Editing a nanobody against a PilT-like protein

The target is a PilT-like protein from Actinomycetes, possibly one domain of a longer chain. Its site spans helices, strands and loops, and the binder is a 122-residue nanobody. All structures and binding effects here are model predictions, not experimental findings.

Target sequence: MLTAPEVIDLEVASVLRRAAASGRLPDRRADLAWNDLIDLPLRRAGHRPLLRRCWELRHTVTSYDAAYVALAEALDIVLVTADARLSRAPGITCEVEVLR

Starting nanobody: QVQLVESGGGLVQAGGSLRLSCAASGSVSGISSMGWYRQAPGKQRELVAVIYKYDFKTYADSVEGRSTISSDNAKNTVYLQLSSLKPEDTAVYYCNAQVRISERSSDKDAYWGQGTQVTVSS

Residues are numbered sequentially along each chain, not by an antibody scheme. The nanobody's CDR2 loop lies against a largely nonpolar patch around target Pro49, Ala70, Ala74 and Leu75, while CDR1 and CDR3 meet a loop bearing target Asp76. The starting design is the current lead until a candidate beats it.

After Y54F/R100Y, is the binder predicted to attach better than before?

Result: No, far less well. In the current lead, Tyr54 packs against target Arg53, Ala70, Glu73 and Ala74 and hydrogen-bonds to Glu73, while binder Arg100 forms a salt bridge with target Asp76. The edits remove a hydroxyl and a positive charge. The candidate cannot be placed reliably, and the two effects cannot be separated.

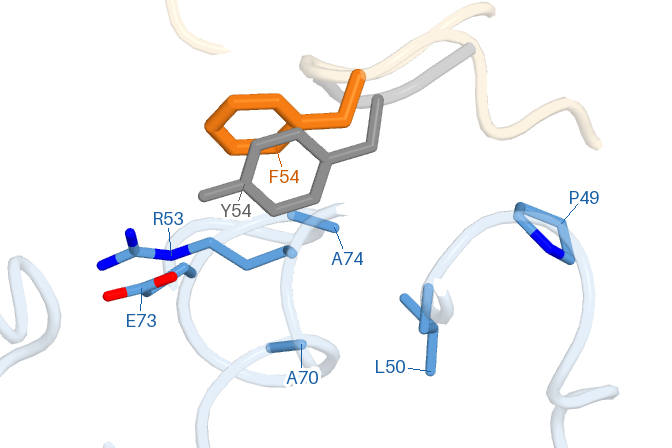
Y54F laid onto the earlier pose near target Arg53 and Glu73, with the old side chain gray, the new one orange and target residues blue. The close-ups each come from a single predicted structure, whose polar contacts are dashed; the text counts only contacts that most of the models share.

How does Y52H/K53L compare with the current lead in predicted affinity?

Result: It falls short. Binder Tyr52 packs on target Leu75, and binder Lys53 rests on target Ala74, their backbones hydrogen-bonded. Histidine's smaller, more polar ring may cover the leucine poorly, but no dependable pose emerges to check this.

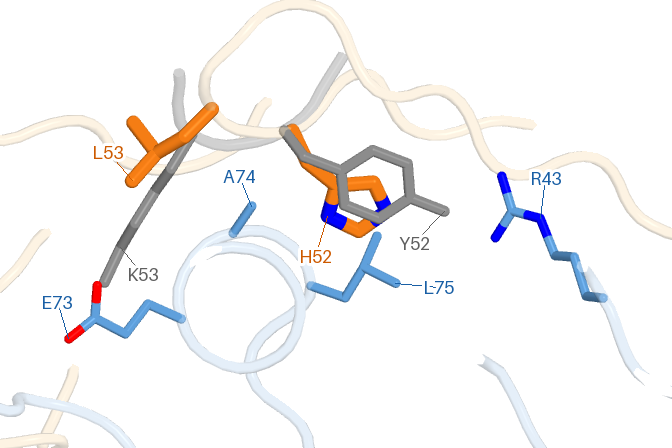
Y52H/K53L beside target Ala74 and Leu75.

Is K53M/Y54N expected to be a stronger or weaker binder?

Result: Much weaker. Methionine keeps a long chain where binder Lys53 meets target Ala74, but asparagine gives up the broad ring that lay against the target helices. The pose is uncertain, so lost packing is only a plausible cause.

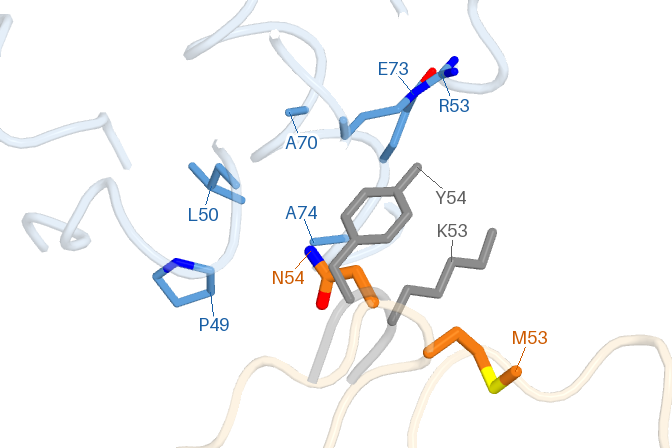
K53M/Y54N laid onto the earlier pose near target Arg53, Glu73 and Ala74.

Does T58E/S105Y cost any predicted binding?

Result: Yes, binding is lost. Binder Thr58 only grazes target Arg43, as binder Ser105 does target Asp76 and Glu95. Glutamate might seem a natural partner for the arginine, yet the model finds no convincing placement, and such faint starting contacts do not explain why.

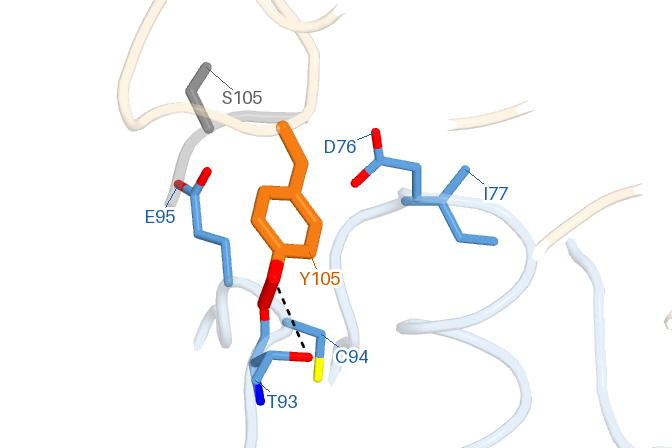
S105Y near target Asp76, Ile77 and Glu95.

What does S32G/R104L do to modelled affinity?

Result: It reduces it. Binder Ser32, in CDR1, packs on target Asp76, and binder Arg104 hydrogen-bonds to the backbone of target Ile92. Glycine has no side chain to pack, and leucine's cannot donate a hydrogen bond. Either could matter, and the pose is unresolved.

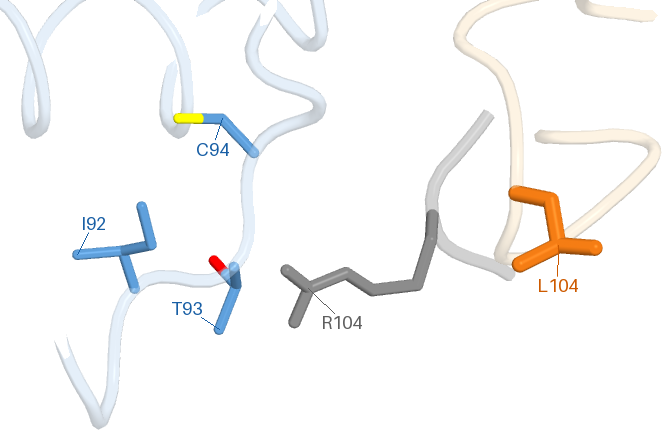
R104L near target Ile92, Thr93 and Cys94.

Is predicted binding diminished with S105P/K108R?

Result: Yes, it is diminished. Binder Lys108 packs on target Asp76 and hydrogen-bonds to its backbone. Arginine keeps the charge with a bulkier tip, while proline restricts the CDR3 backbone. Either might disturb the fit, though no trustworthy pose shows how.

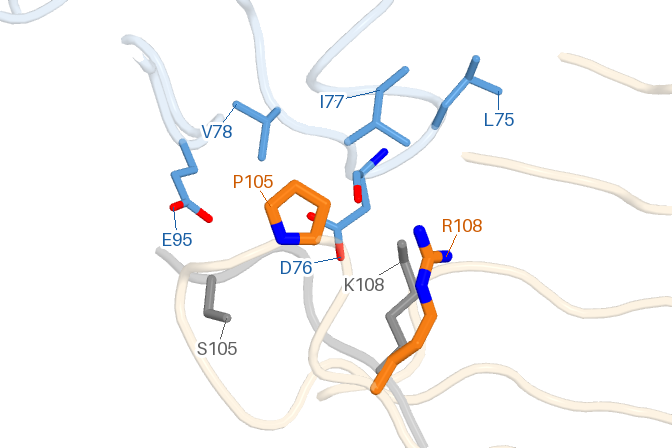
S105P/K108R laid onto the earlier pose near target Asp76 and Glu95.

With S32N/Y52I, should the binder attach better?

Result: No, it is predicted to attach far less well. Asparagine enlarges the small residue next to target Asp76, and isoleucine replaces the ring on target Leu75. The binding position becomes unclear, hinting that nonpolar character alone may not suffice at binder position 52.

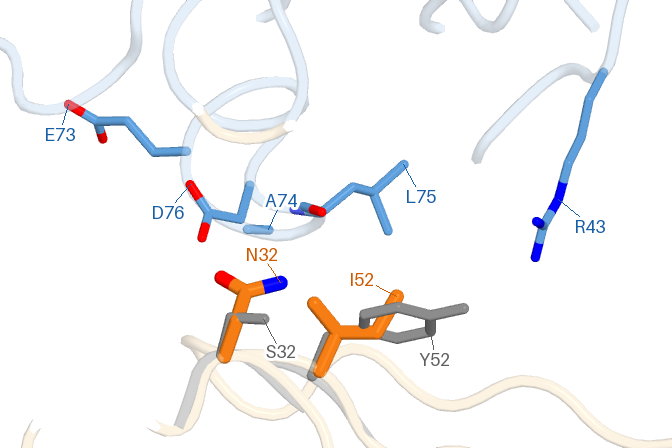
S32N/Y52I laid onto the earlier pose near target Leu75 and Asp76.

How does the computed affinity of T58F/S106I compare with the current lead's?

Result: It outperforms it by a wide margin. Binder Phe58 packs on target Arg43, which threonine hardly reached, and an aromatic face suits arginine's long chain and flat tip. Binder Ser106 had packed on target Ile77 and made a backbone hydrogen bond to target Glu95. Ile106 makes no lasting contact, but neighboring Ser105 takes over both roles and also packs on target Asp76. Either change could supply the gain, and both are carried forward in the current lead.

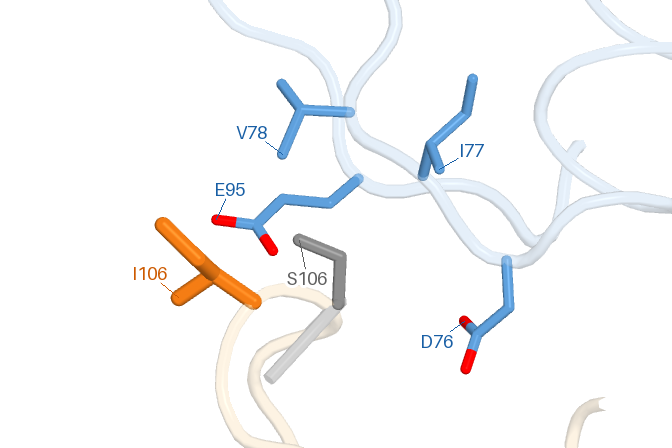
S106I near target Ile77, Val78 and Glu95.

Is S105V/I106Y a stronger or weaker binder in the model?

Result: Weaker. Binder Val105 keeps serine's packing and backbone bond but loses its side-chain hydrogen bond to target Glu95. Binder Tyr106 gains packing on target Val78, while binder Ser32 loses a hydrogen bond to target Asp76. The lost bonds to these acids may outweigh the added packing.

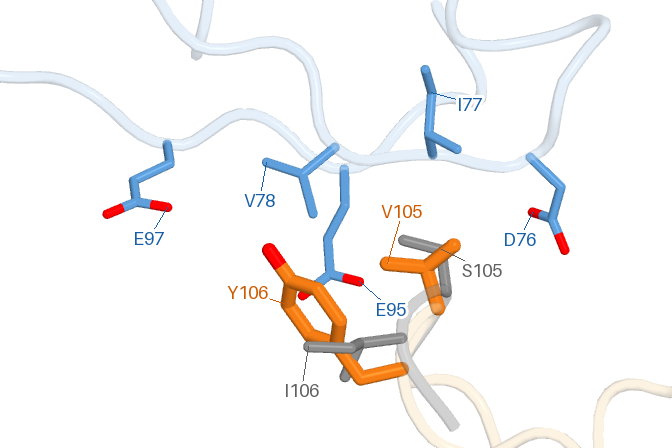
S105V/I106Y near target Ile77, Val78 and Glu95.

Does Y54L/F58Y carry a predicted cost in binding?

Result: Yes, a large one. Leucine removes the ring against the target helices, and tyrosine adds a hydroxyl to the ring on target Arg43. Losing a ring seems the greater disturbance, but without a settled pose neither edit can be singled out.

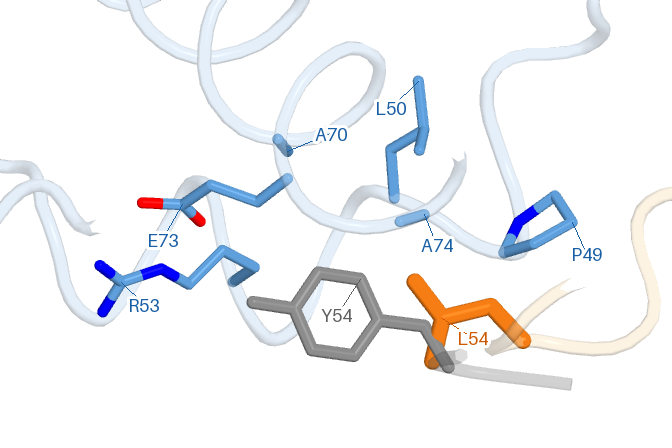
Y54L near target Arg53, Ala70, Glu73 and Ala74.

What is Y52D/F58E expected to do to affinity?

Result: It reduces it sharply. The binder rings on target Leu75 and Arg43 both become acids, and the candidate finds no reliable position. Attraction to the arginine apparently cannot repay the lost packing and the cost of putting charge beside leucine.

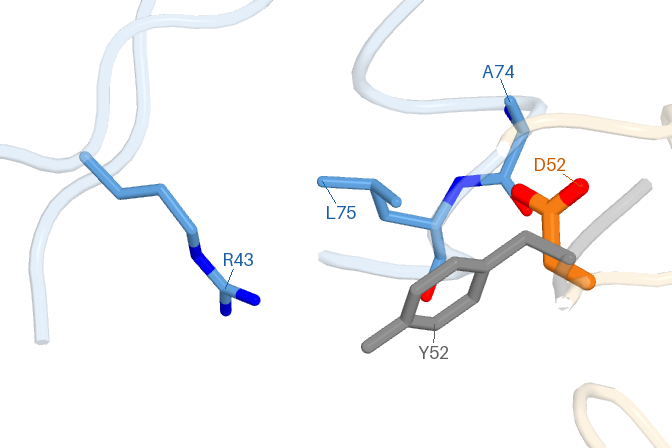
Y52D laid onto the earlier pose near target Arg43 and Leu75.

Is modelled binding diminished in Y54F/F56L?

Result: No, it is enhanced. Binder Phe54 keeps tyrosine's packing without the hydrogen bond to target Glu73. Binder Phe56 lay on target Ala45, Pro49, Leu50 and Leu71, whereas Leu56 touches Pro49 and Leu75. Binder Phe58 now also reaches target Thr3 and Ala45, perhaps because leucine leaves it room, although binder Lys108 loses a salt bridge to target Asp76. Both edits join the current lead. Since Y54F is tolerated here, the earlier Y54F/R100Y loss may owe more to removing Arg100, though the backgrounds differ.

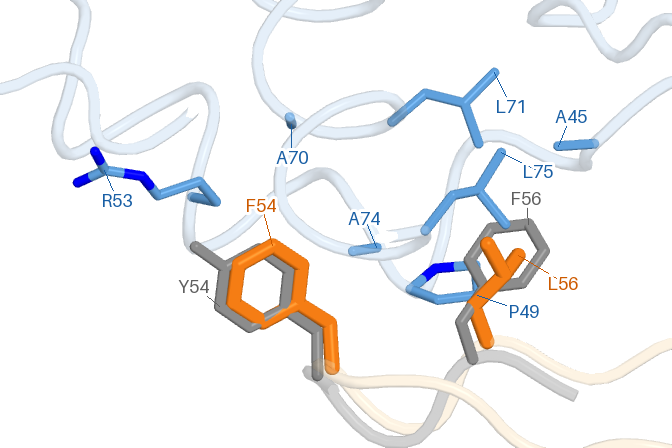
Y54F/F56L near target Pro49, Arg53, Ala74 and Leu75.

After F54L/R104N, does the modelled binder attach better?

Result: No, less well. Binder Leu54 holds only target Ala74, giving up target Arg53, Ala70 and Glu73. Binder Arg104 forms a salt bridge with target Glu95 in the current lead, but the short, neutral asparagine makes no stable contact. Both losses could contribute.

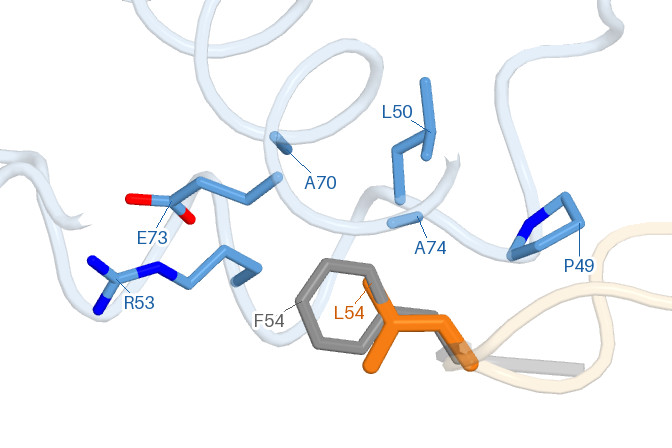
F54L among target Arg53, Ala70, Glu73 and Ala74.

How does Y52F/S105T measure up in predicted affinity?

Result: It falls far short. Binder Phe52 still packs on target Leu75 but lacks the hydrogen bond to target Arg43 that Tyr52 makes in the current lead. Binder Thr105 preserves serine's contacts. The pose shifts: binder Lys53 gains a backbone bond with target Ala74, but binder Leu56 leaves target Pro49 and binder Phe58 leaves target Thr3 and Arg43. The tyrosine hydroxyl may help position CDR2, though threonine's extra bulk could also contribute.

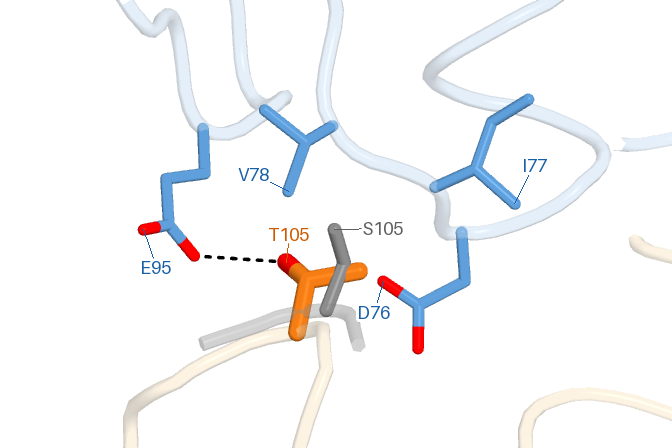
S105T near target Asp76, Ile77 and Glu95, with the old binder laid onto the new pose.

Is F54L/A110S predicted to bind more strongly or more weakly?

Result: More weakly. Binder Leu54 again retains only target Ala74. Neither alanine nor serine at binder position 110 keeps contact with the target, so this is the clearest suggestion that position 54 needs a ring to span the helical patch.

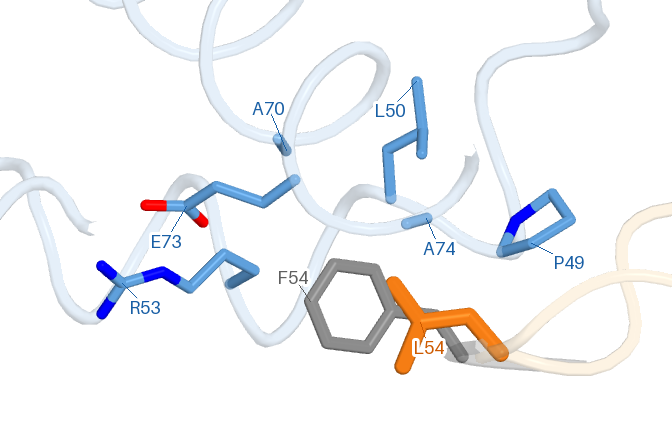
F54L near target Arg53, Ala70 and Ala74.

Does L56E/F58M cost anything in computed binding?

Result: Yes, a great deal. Glutamate brings charge where binder Leu56 sat on target Pro49 and Leu75, and flexible methionine replaces the ring on target Thr3, Arg43 and Ala45. The pose is undetermined, but an acid is probably ill suited to that nonpolar spot.

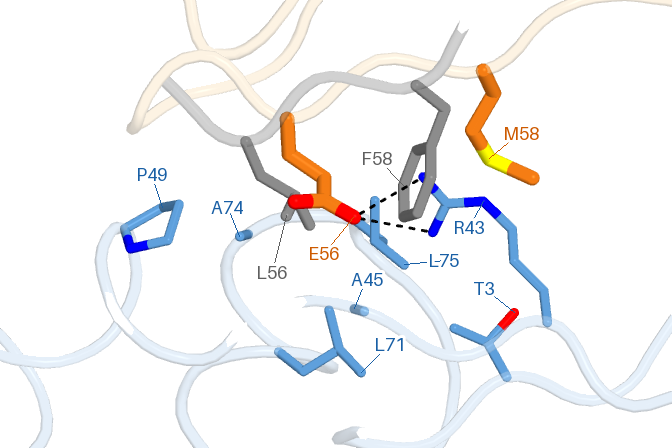
L56E/F58M near target Arg43, Ala45, Pro49 and Leu75.

What does D55M/F58D do to predicted affinity?

Result: It greatly reduces it. Binder Asp55 only brushes target Pro49, so methionine has little contact to disrupt, whereas aspartate removes the Phe58 ring. No clear pose results. Every candidate with an acid at binder position 58 has lost ground, though always alongside another edit.

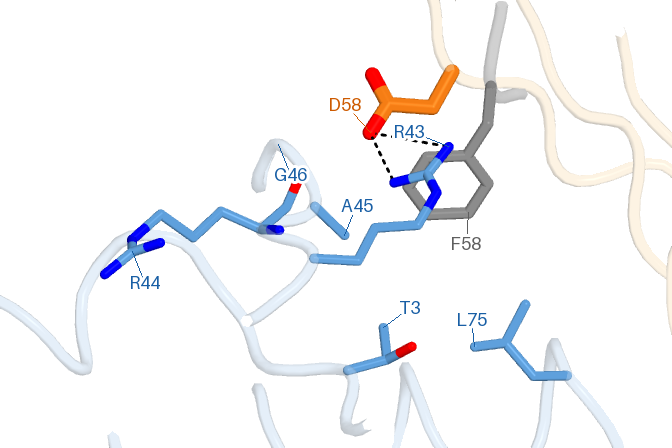
F58D near target Thr3, Arg43 and Ala45.

Is binding expected to be diminished with S32T/F54P?

Result: Yes, severely. Threonine adds a methyl where binder Ser32 packs on and hydrogen-bonds to target Asp76. Proline removes the aromatic ring from the helical patch and constrains CDR2, making it the likelier cause, although the candidate cannot be placed with confidence.

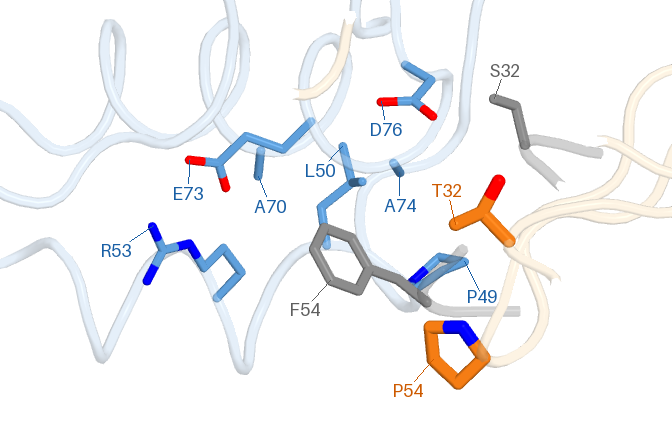
S32T/F54P near target Arg53, Ala74 and Asp76.

The best design overall carries Y54F/F56L/T58F/S106I. It is predicted to bind far better than the start, with moderate confidence in the modelled interface.

Final nanobody: QVQLVESGGGLVQAGGSLRLSCAASGSVSGISSMGWYRQAPGKQRELVAVIYKFDLKFYADSVEGRSTISSDNAKNTVYLQLSSLKPEDTAVYYCNAQVRISERSIDKDAYWGQGTQVTVSS

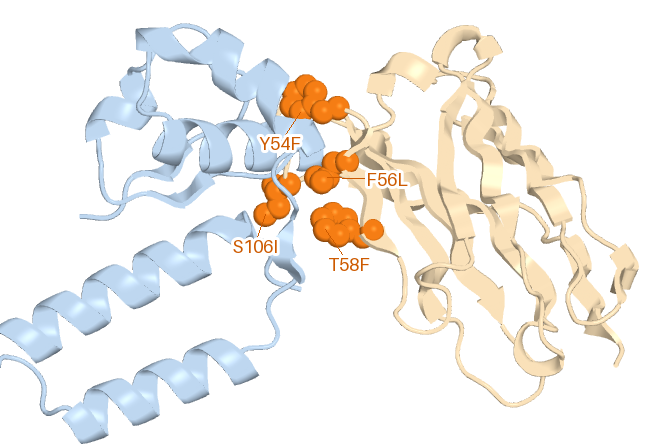
The final complex, with the target pale blue, the binder pale orange and side chains that differ from the start as orange spheres.

Because the edits come in pairs, preferences at single positions remain inferences. In CDR2, the predictions favor an aromatic ring at position 54 against the target helices, leucine at 56 on target Pro49 and Leu75, and phenylalanine at 58 across target Thr3, Arg43 and Ala45. They favor keeping Tyr52, which packs on target Leu75 and bonds to Arg43, and Lys53 on target Ala74.

On the acidic side of the site, they favor small hydroxyl-bearing and positive side chains: binder Ser32, Arg100 and Lys108 at target Asp76, and binder Arg104 and Ser105 at target Glu95. Binder Ile106 accompanies this arrangement without steady contact of its own. The predictions argue against acids at binder positions 52, 56 and 58, nonaromatic residues at 54, and removing the charges and hydroxyls that meet target Asp76 and Glu95.